# Fitting a minibinder to an RND transporter

This site on an RND transporter poses a problem of mixed chemistry. Its strands and loops present methionine, valine and tyrosine side chains among lysines, an arginine and exposed backbone groups. A binder must cover the nonpolar surface without stranding polar atoms away from water.

Target sequence: MKLFNLCAAALFTLLPAVHAAEQGSEATEQAHDTHAQTTSAMSEGEIRKIDRETGKITIKHGPLENLRMPGMTMVFRLAEPGMMEGIKEGDRIRFVAEKREGVYTVTRLEIF

Starting binder, 86 residues: NYLEQMGQYMIQQLQQAEEEEDEDDDEYMMPDIAEFRRNLQRLLRRIQRAGPRRRRELLLRLRTFIDYYQRFLAPYLRRLRRRRNQ

All structures and effects on binding here are computed estimates, untested by experiment. Each mutant is compared with the parent, the best design so far. Residues belong to the binder unless assigned to the target.

## 1. Phe36→Ile

Phe36, in helix 2, rests against target Met72. The isoleucine mutant is predicted to bind more weakly and has no reliable pose. A branched side chain probably covers methionine less well than a flat ring does.

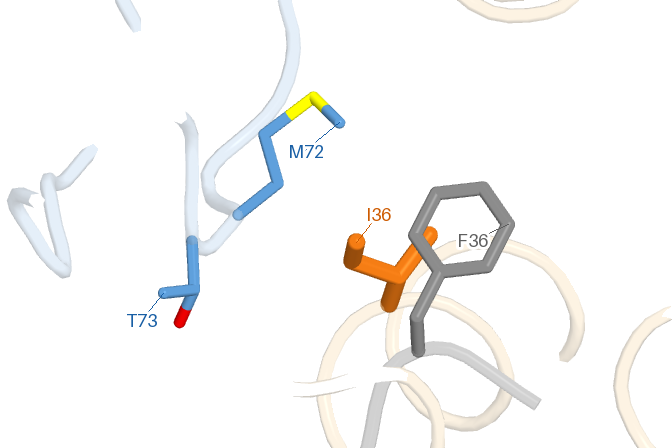
Phe36→Ile beside target Met72 and Thr73, with the old side chain gray, the new one orange and target residues blue. Here and below, any dashes link polar atoms that lie close in one sampled model; a bond that most other predictions lack is treated as absent in the text.

## 2. Tyr2→Gln, Tyr28→Glu, Asp67→Asn

Tyr2 in helix 1 has no steady contact, while loop residue Tyr28 makes a backbone hydrogen bond to target Lys49. Asp67 in helix 3 forms a salt bridge with target Lys99 and a hydrogen bond with target Tyr104. The predicted effect is negative, and the new contacts are uncertain. Neutralizing Asp67 is one plausible cause.

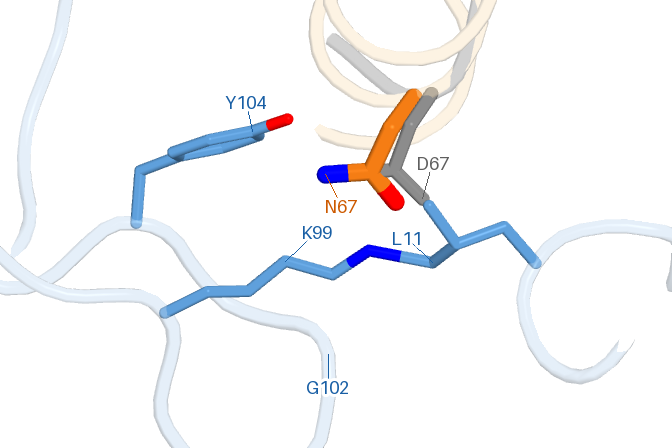
Asp67→Asn, laid onto the parent's pose, near target Lys99 and Tyr104.

## 3. Tyr2→Ala, Arg61→Leu, Arg63→Lys

Of these residues, only Arg61 in helix 3 has a steady partner, target Arg68. The mutant scores below the parent and cannot be placed reliably. Leucine may lack the necessary reach, although its effect is not isolated.

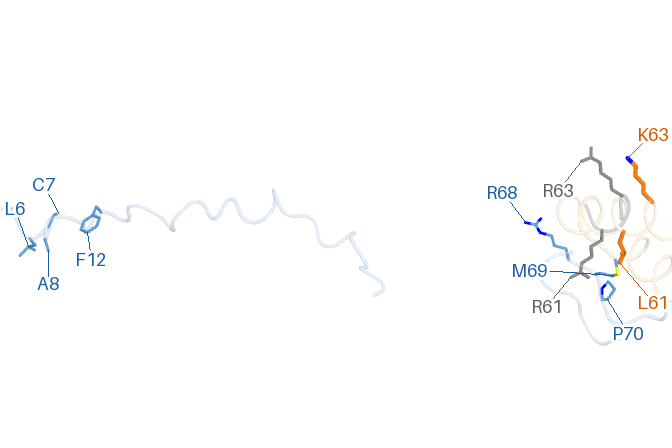
Arg61→Leu and Arg63→Lys with target Arg68, Met69 and Pro70.

## 4. Glu35→Tyr, Asp67→Gln

Glu35 in helix 2 pairs with target Lys60, lies against target Met72 and hydrogen-bonds to the backbone and side chain of target Thr73. Asp67 engages target Lys99 and Tyr104. Replacing both is computed to be unfavorable. The pose is unresolved, but losing two acids opposite lysines is a likely cost.

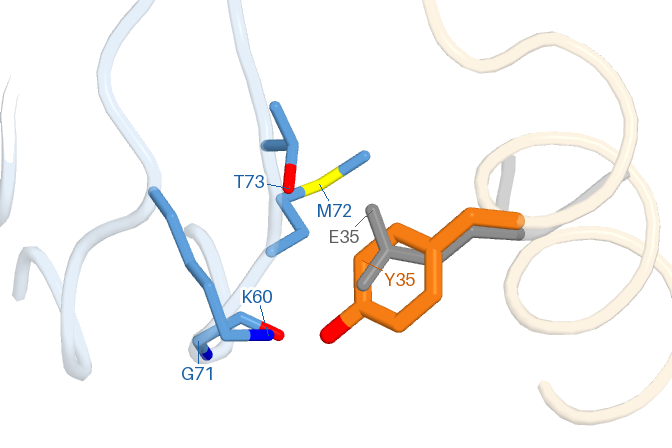
Glu35→Tyr, overlaid on the parent's pose, near target Lys60, Met72 and Thr73.

## 5. Glu35→His

Here only the acid facing target Lys60 and Thr73 changes. By the model, this mutant is less likely to bind, and its placement is uncertain. Histidine can form hydrogen bonds but probably cannot reproduce the carboxylate's charge and geometry.

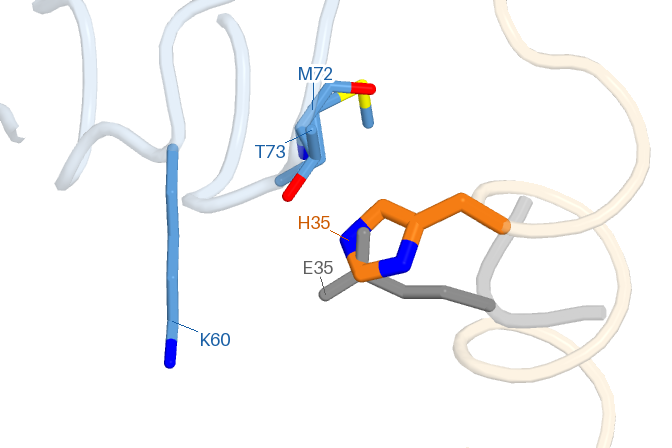
Glu35→His with target Lys60, Met72 and Thr73.

## 6. Leu60→Asp, Asp67→Tyr

In helix 3, Leu60 leans on target Arg68, and Asp67 meets target Lys99 and Tyr104. Weaker binding is predicted, with no dependable pose. Tyrosine cannot keep the salt bridge, and aspartate is a poor helix former, so either mutation could contribute.

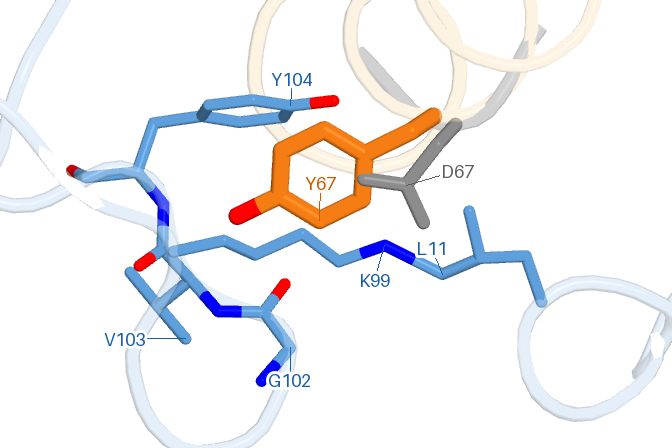
Asp67→Tyr, placed on the parent's pose, near target Lys99 and Tyr104.

## 7. Glu35→Val

A nonpolar branch replaces the partner of target Lys60 and Thr73. The mutant scores below the parent, and its contacts are undefined. Together with the histidine result, this suggests that glutamate's particular polar interactions matter.

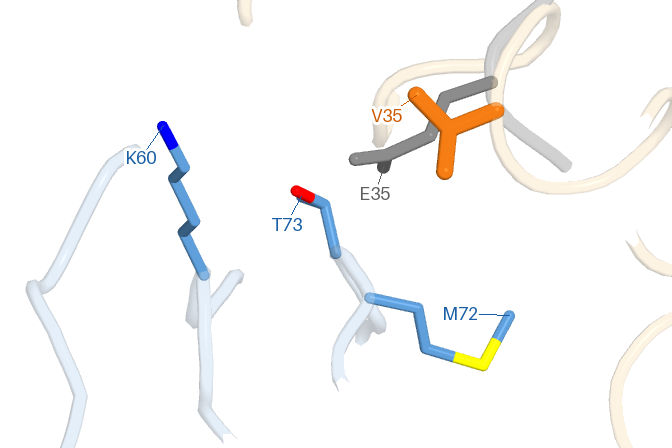
Glu35→Val beside target Lys60, Met72 and Thr73.

## 8. Glu27→Leu, Arg63→Pro, Arg71→Pro

Loop residue Glu27 grazes target Lys49, Arg63 has no lasting contact, and Arg71 hydrogen-bonds to the backbone of target Gly102. The predicted effect is negative, and no clear pose emerges. Two prolines, each lacking a backbone amide hydrogen, probably disrupt helix 3.

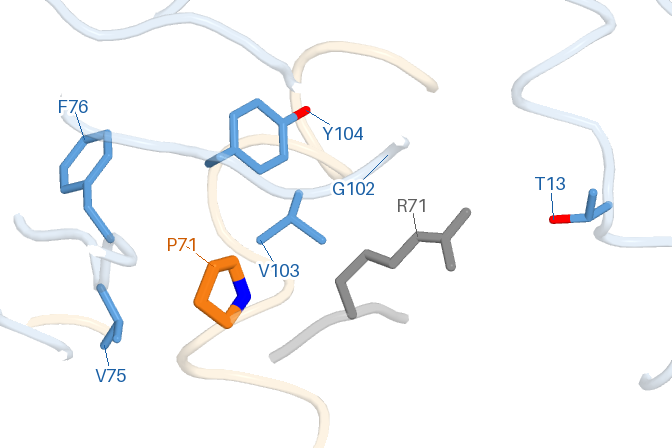
Arg71→Pro, laid onto the parent's pose, near target Gly102, Val103 and Tyr104.

## 9. Glu27→Gln, Thr64→Phe

Glu27 only brushes target Lys49. Thr64 in helix 3 sits against target Met69 and Tyr104, with hydrogen bonds to target Leu67 and Tyr104. The pair of mutations is computed to be unfavorable. Although the new geometry is uncertain, a phenyl ring may be too large for this close approach.

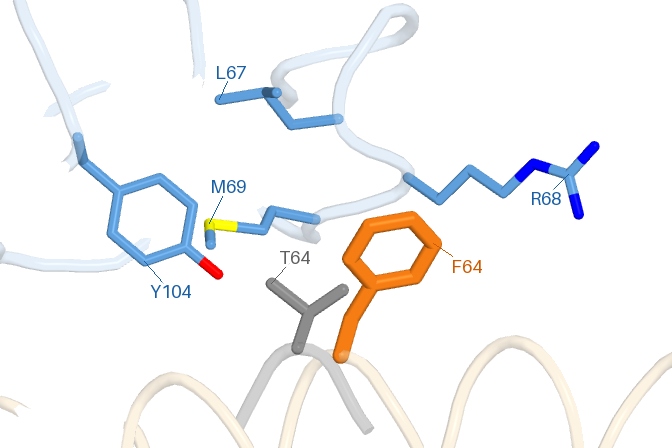
Thr64→Phe among target Leu67, Arg68, Met69 and Tyr104.

## 10. Glu27→Pro, Leu60→Arg, Arg63→Gln

The main contact here joins Leu60 to target Arg68, while Glu27 and Arg63 touch little or nothing. The model finds this mutant less likely to bind and gives it no firm position. Repulsion between Arg60 and target Arg68 is one possible cause, and a loop constrained by proline is another.

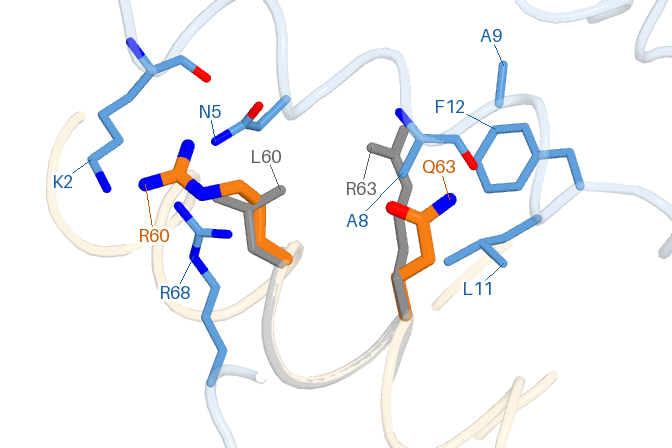
Leu60→Arg and Arg63→Gln, overlaid on the parent's pose, with target Phe12 and Arg68.

## 11. Glu27→Asp, Pro31→Glu

Within the loop, Glu27 skims target Lys49 and Pro31 covers target Val75. The mutant is predicted to bind more weakly. Its contacts are unresolved, but a carboxylate may be a poor neighbor for valine.

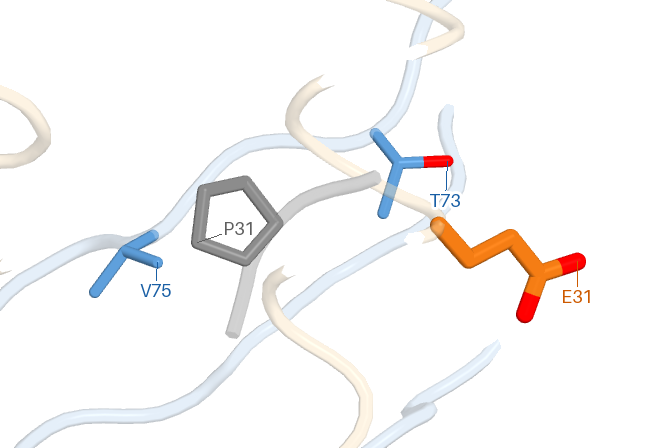
Pro31→Glu, placed on the parent's pose, near target Thr73 and Val75.

## 12. Phe65→Gln, Gln70→Leu

Phe65 in helix 3 lies across target Met69 and Pro70, whereas Gln70 has no consistent partner. This combination scores below the parent and lacks a trustworthy pose. Lost aromatic packing is the likelier explanation.

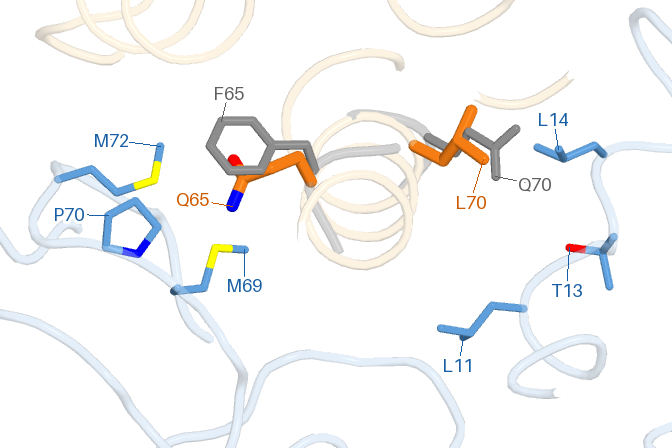
Phe65→Gln and Gln70→Leu, laid onto the parent's pose, with target Met69, Pro70 and Met72.

## 13. Pro31→Leu

This mutation keeps a nonpolar side chain at the position facing target Val75. It is computed to be unfavorable, leaving the starting design as the parent. No reliable contacts explain the result, but hydrophobicity alone seems insufficient.

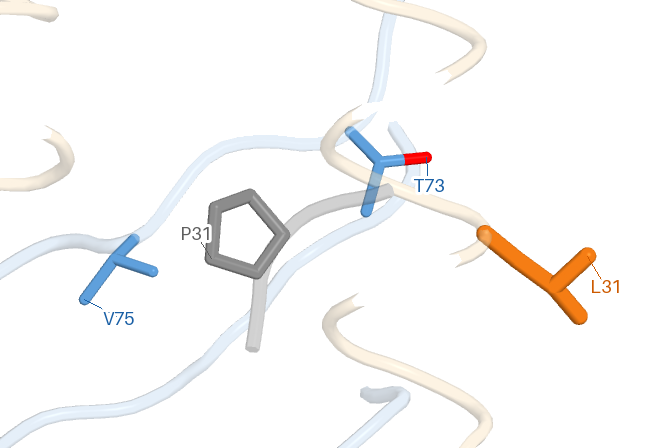
Pro31→Leu, overlaid on the parent's pose, near target Thr73 and Val75.

## 14. Leu3→Met, Met6→Val, Phe72→Trp

Leu3 and Met6 in helix 1 make no steady contact, while Phe72 in helix 3 touches target Val75 and Tyr104. Predicted binding is essentially unchanged, so the parent stays.

In a shifted pose, Trp72 meets target Lys56 and Val75. Hydrogen bonds from Asp26 to target Lys49 and from Asp67 to target Tyr104 disappear. The larger ring appears to exchange contacts without net benefit.

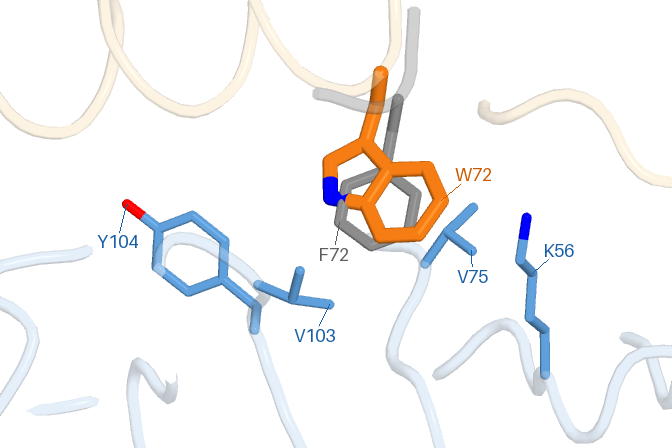
Phe72→Trp with target Lys56, Val75, Val103 and Tyr104.

## 15. Leu60→Glu, Thr64→Ala

Leu60 contacts target Arg68, and Thr64 lies among target Leu67, Met69 and Tyr104. The mutant is predicted to bind far more tightly and becomes the parent.

Glu60 still rests on target Arg68, while Ala64 only grazes the surface. The backbone of Met29 gains a hydrogen bond to target Thr58, and that of Asp26 loses its bond to target Lys49. Small, helix-favoring alanine may seat the helix better, and glutamate may complement the arginine's charge, but their contributions cannot be separated.

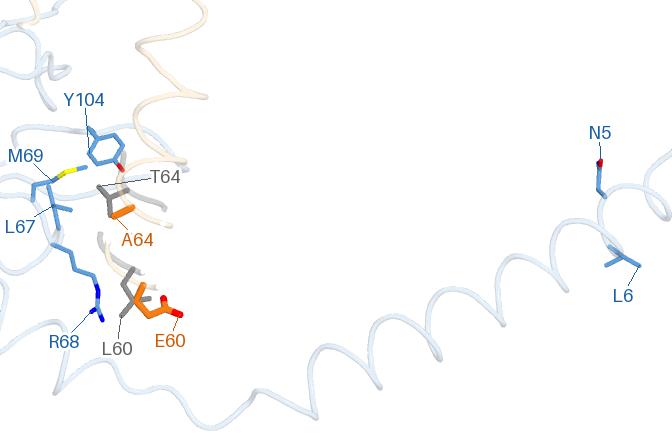
Thr64→Ala and Leu60→Glu beside target Leu67, Arg68, Met69 and Tyr104.

## 16. Pro31→Tyr, Glu60→Leu, Arg71→Ser

Pro31 touches target Val75, and Glu60 touches target Arg68. Arg71 packs and hydrogen-bonds with target Gly102, close to the like charge of target Lys99. The predicted effect is strongly positive, and all three mutations are carried forward.

Tyr31 and Leu60 keep the same partners, and Ser71 preserves the hydrogen bond. The pose shifts, bringing Met30 against target Lys49, Asp51 and Thr58 as Met29 gives up much of its packing. Relief of charge repulsion may help, as may tyrosine's broader surface. With leucine restored, an acid at position 60 appears dispensable.

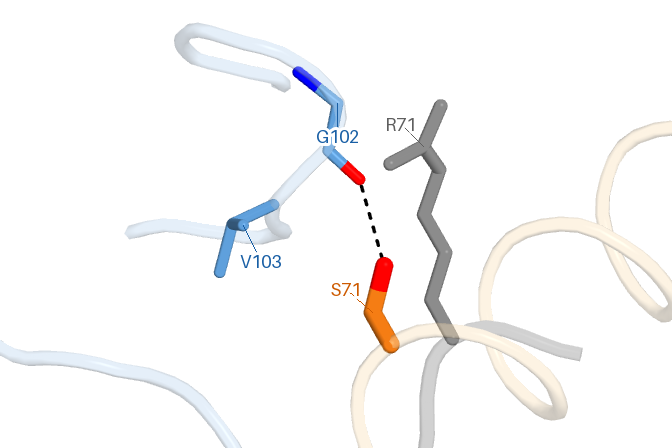
Arg71→Ser with target Gly102 and Val103.

## 17. Phe72→Asp

In this parent, Phe72 contacts target Lys56, Val75, Phe76 and Val103. The mutant scores above the parent and replaces it.

Asp72 only brushes target Val75 and Tyr104. As the pose moves, Tyr68 gains a backbone hydrogen bond to target Tyr104 but stops packing against target Val75. Ala64 and Ser71 lose their hydrogen bonds to target Tyr104 and Gly102, respectively. These contacts do not readily explain the gain, though a small acid may suit the lysine-rich surroundings.

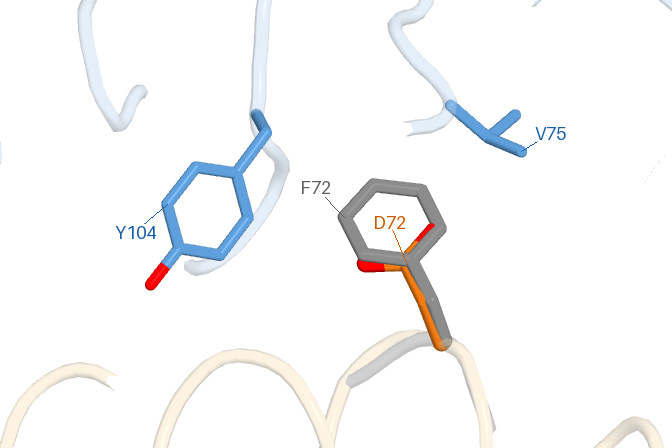
Phe72→Asp near target Val75 and Tyr104, with the old binder laid onto the new pose.

## What the target asks of a binder

The best design is mutant 17, which carries Pro31→Tyr, Thr64→Ala, Arg71→Ser and Phe72→Asp. It scores far above the start, and its interface is modeled with confidence.

Final sequence: NYLEQMGQYMIQQLQQAEEEEDEDDDEYMMYDIAEFRRNLQRLLRRIQRAGPRRRRELLLRLRAFIDYYQSDLAPYLRRLRRRRNQ

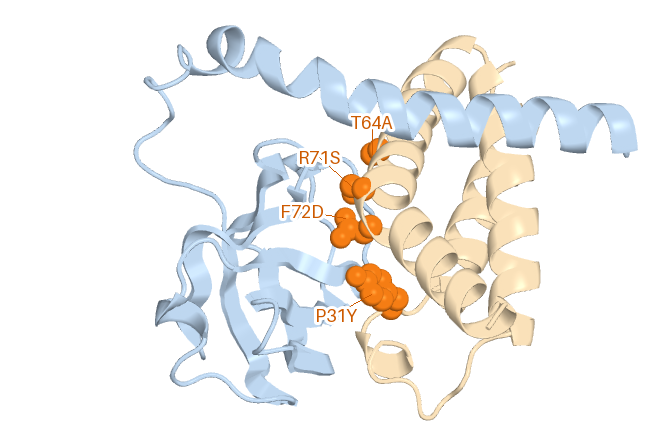
The final complex, with the target pale blue, the binder pale orange and side chains that differ from the start as orange spheres.

The predictions favor aromatic cover for the target's methionines: Phe36 on target Met72, Phe65 on target Met69 and Pro70, and Tyr68 on target Met69, Met74 and Tyr104. In the loop, Met30 lies along the strand bearing target Ile57, and Tyr31 covers target Val75. Leu60 and Arg61 meet the loop around target Arg68. The roles of Met30 and Tyr68 rest on modeled contacts alone, since neither is mutated.

Two acids supply the favored polar anchors, with Glu35 hydrogen-bonding to target Thr73 and Asp67 pairing with target Lys99. Along helix 3, the predictions favor a design with compact residues at positions 64, 71 and 72, although only the benefit of Asp72 is isolated.

Single mutants argue against isoleucine at 36, histidine or valine at 35, and leucine at 31. With less certainty, combined mutants argue against bulk at 64, positive charge at 60 or 71, loss of the ring at 65 or the acid at 67, and proline at 63 or 71.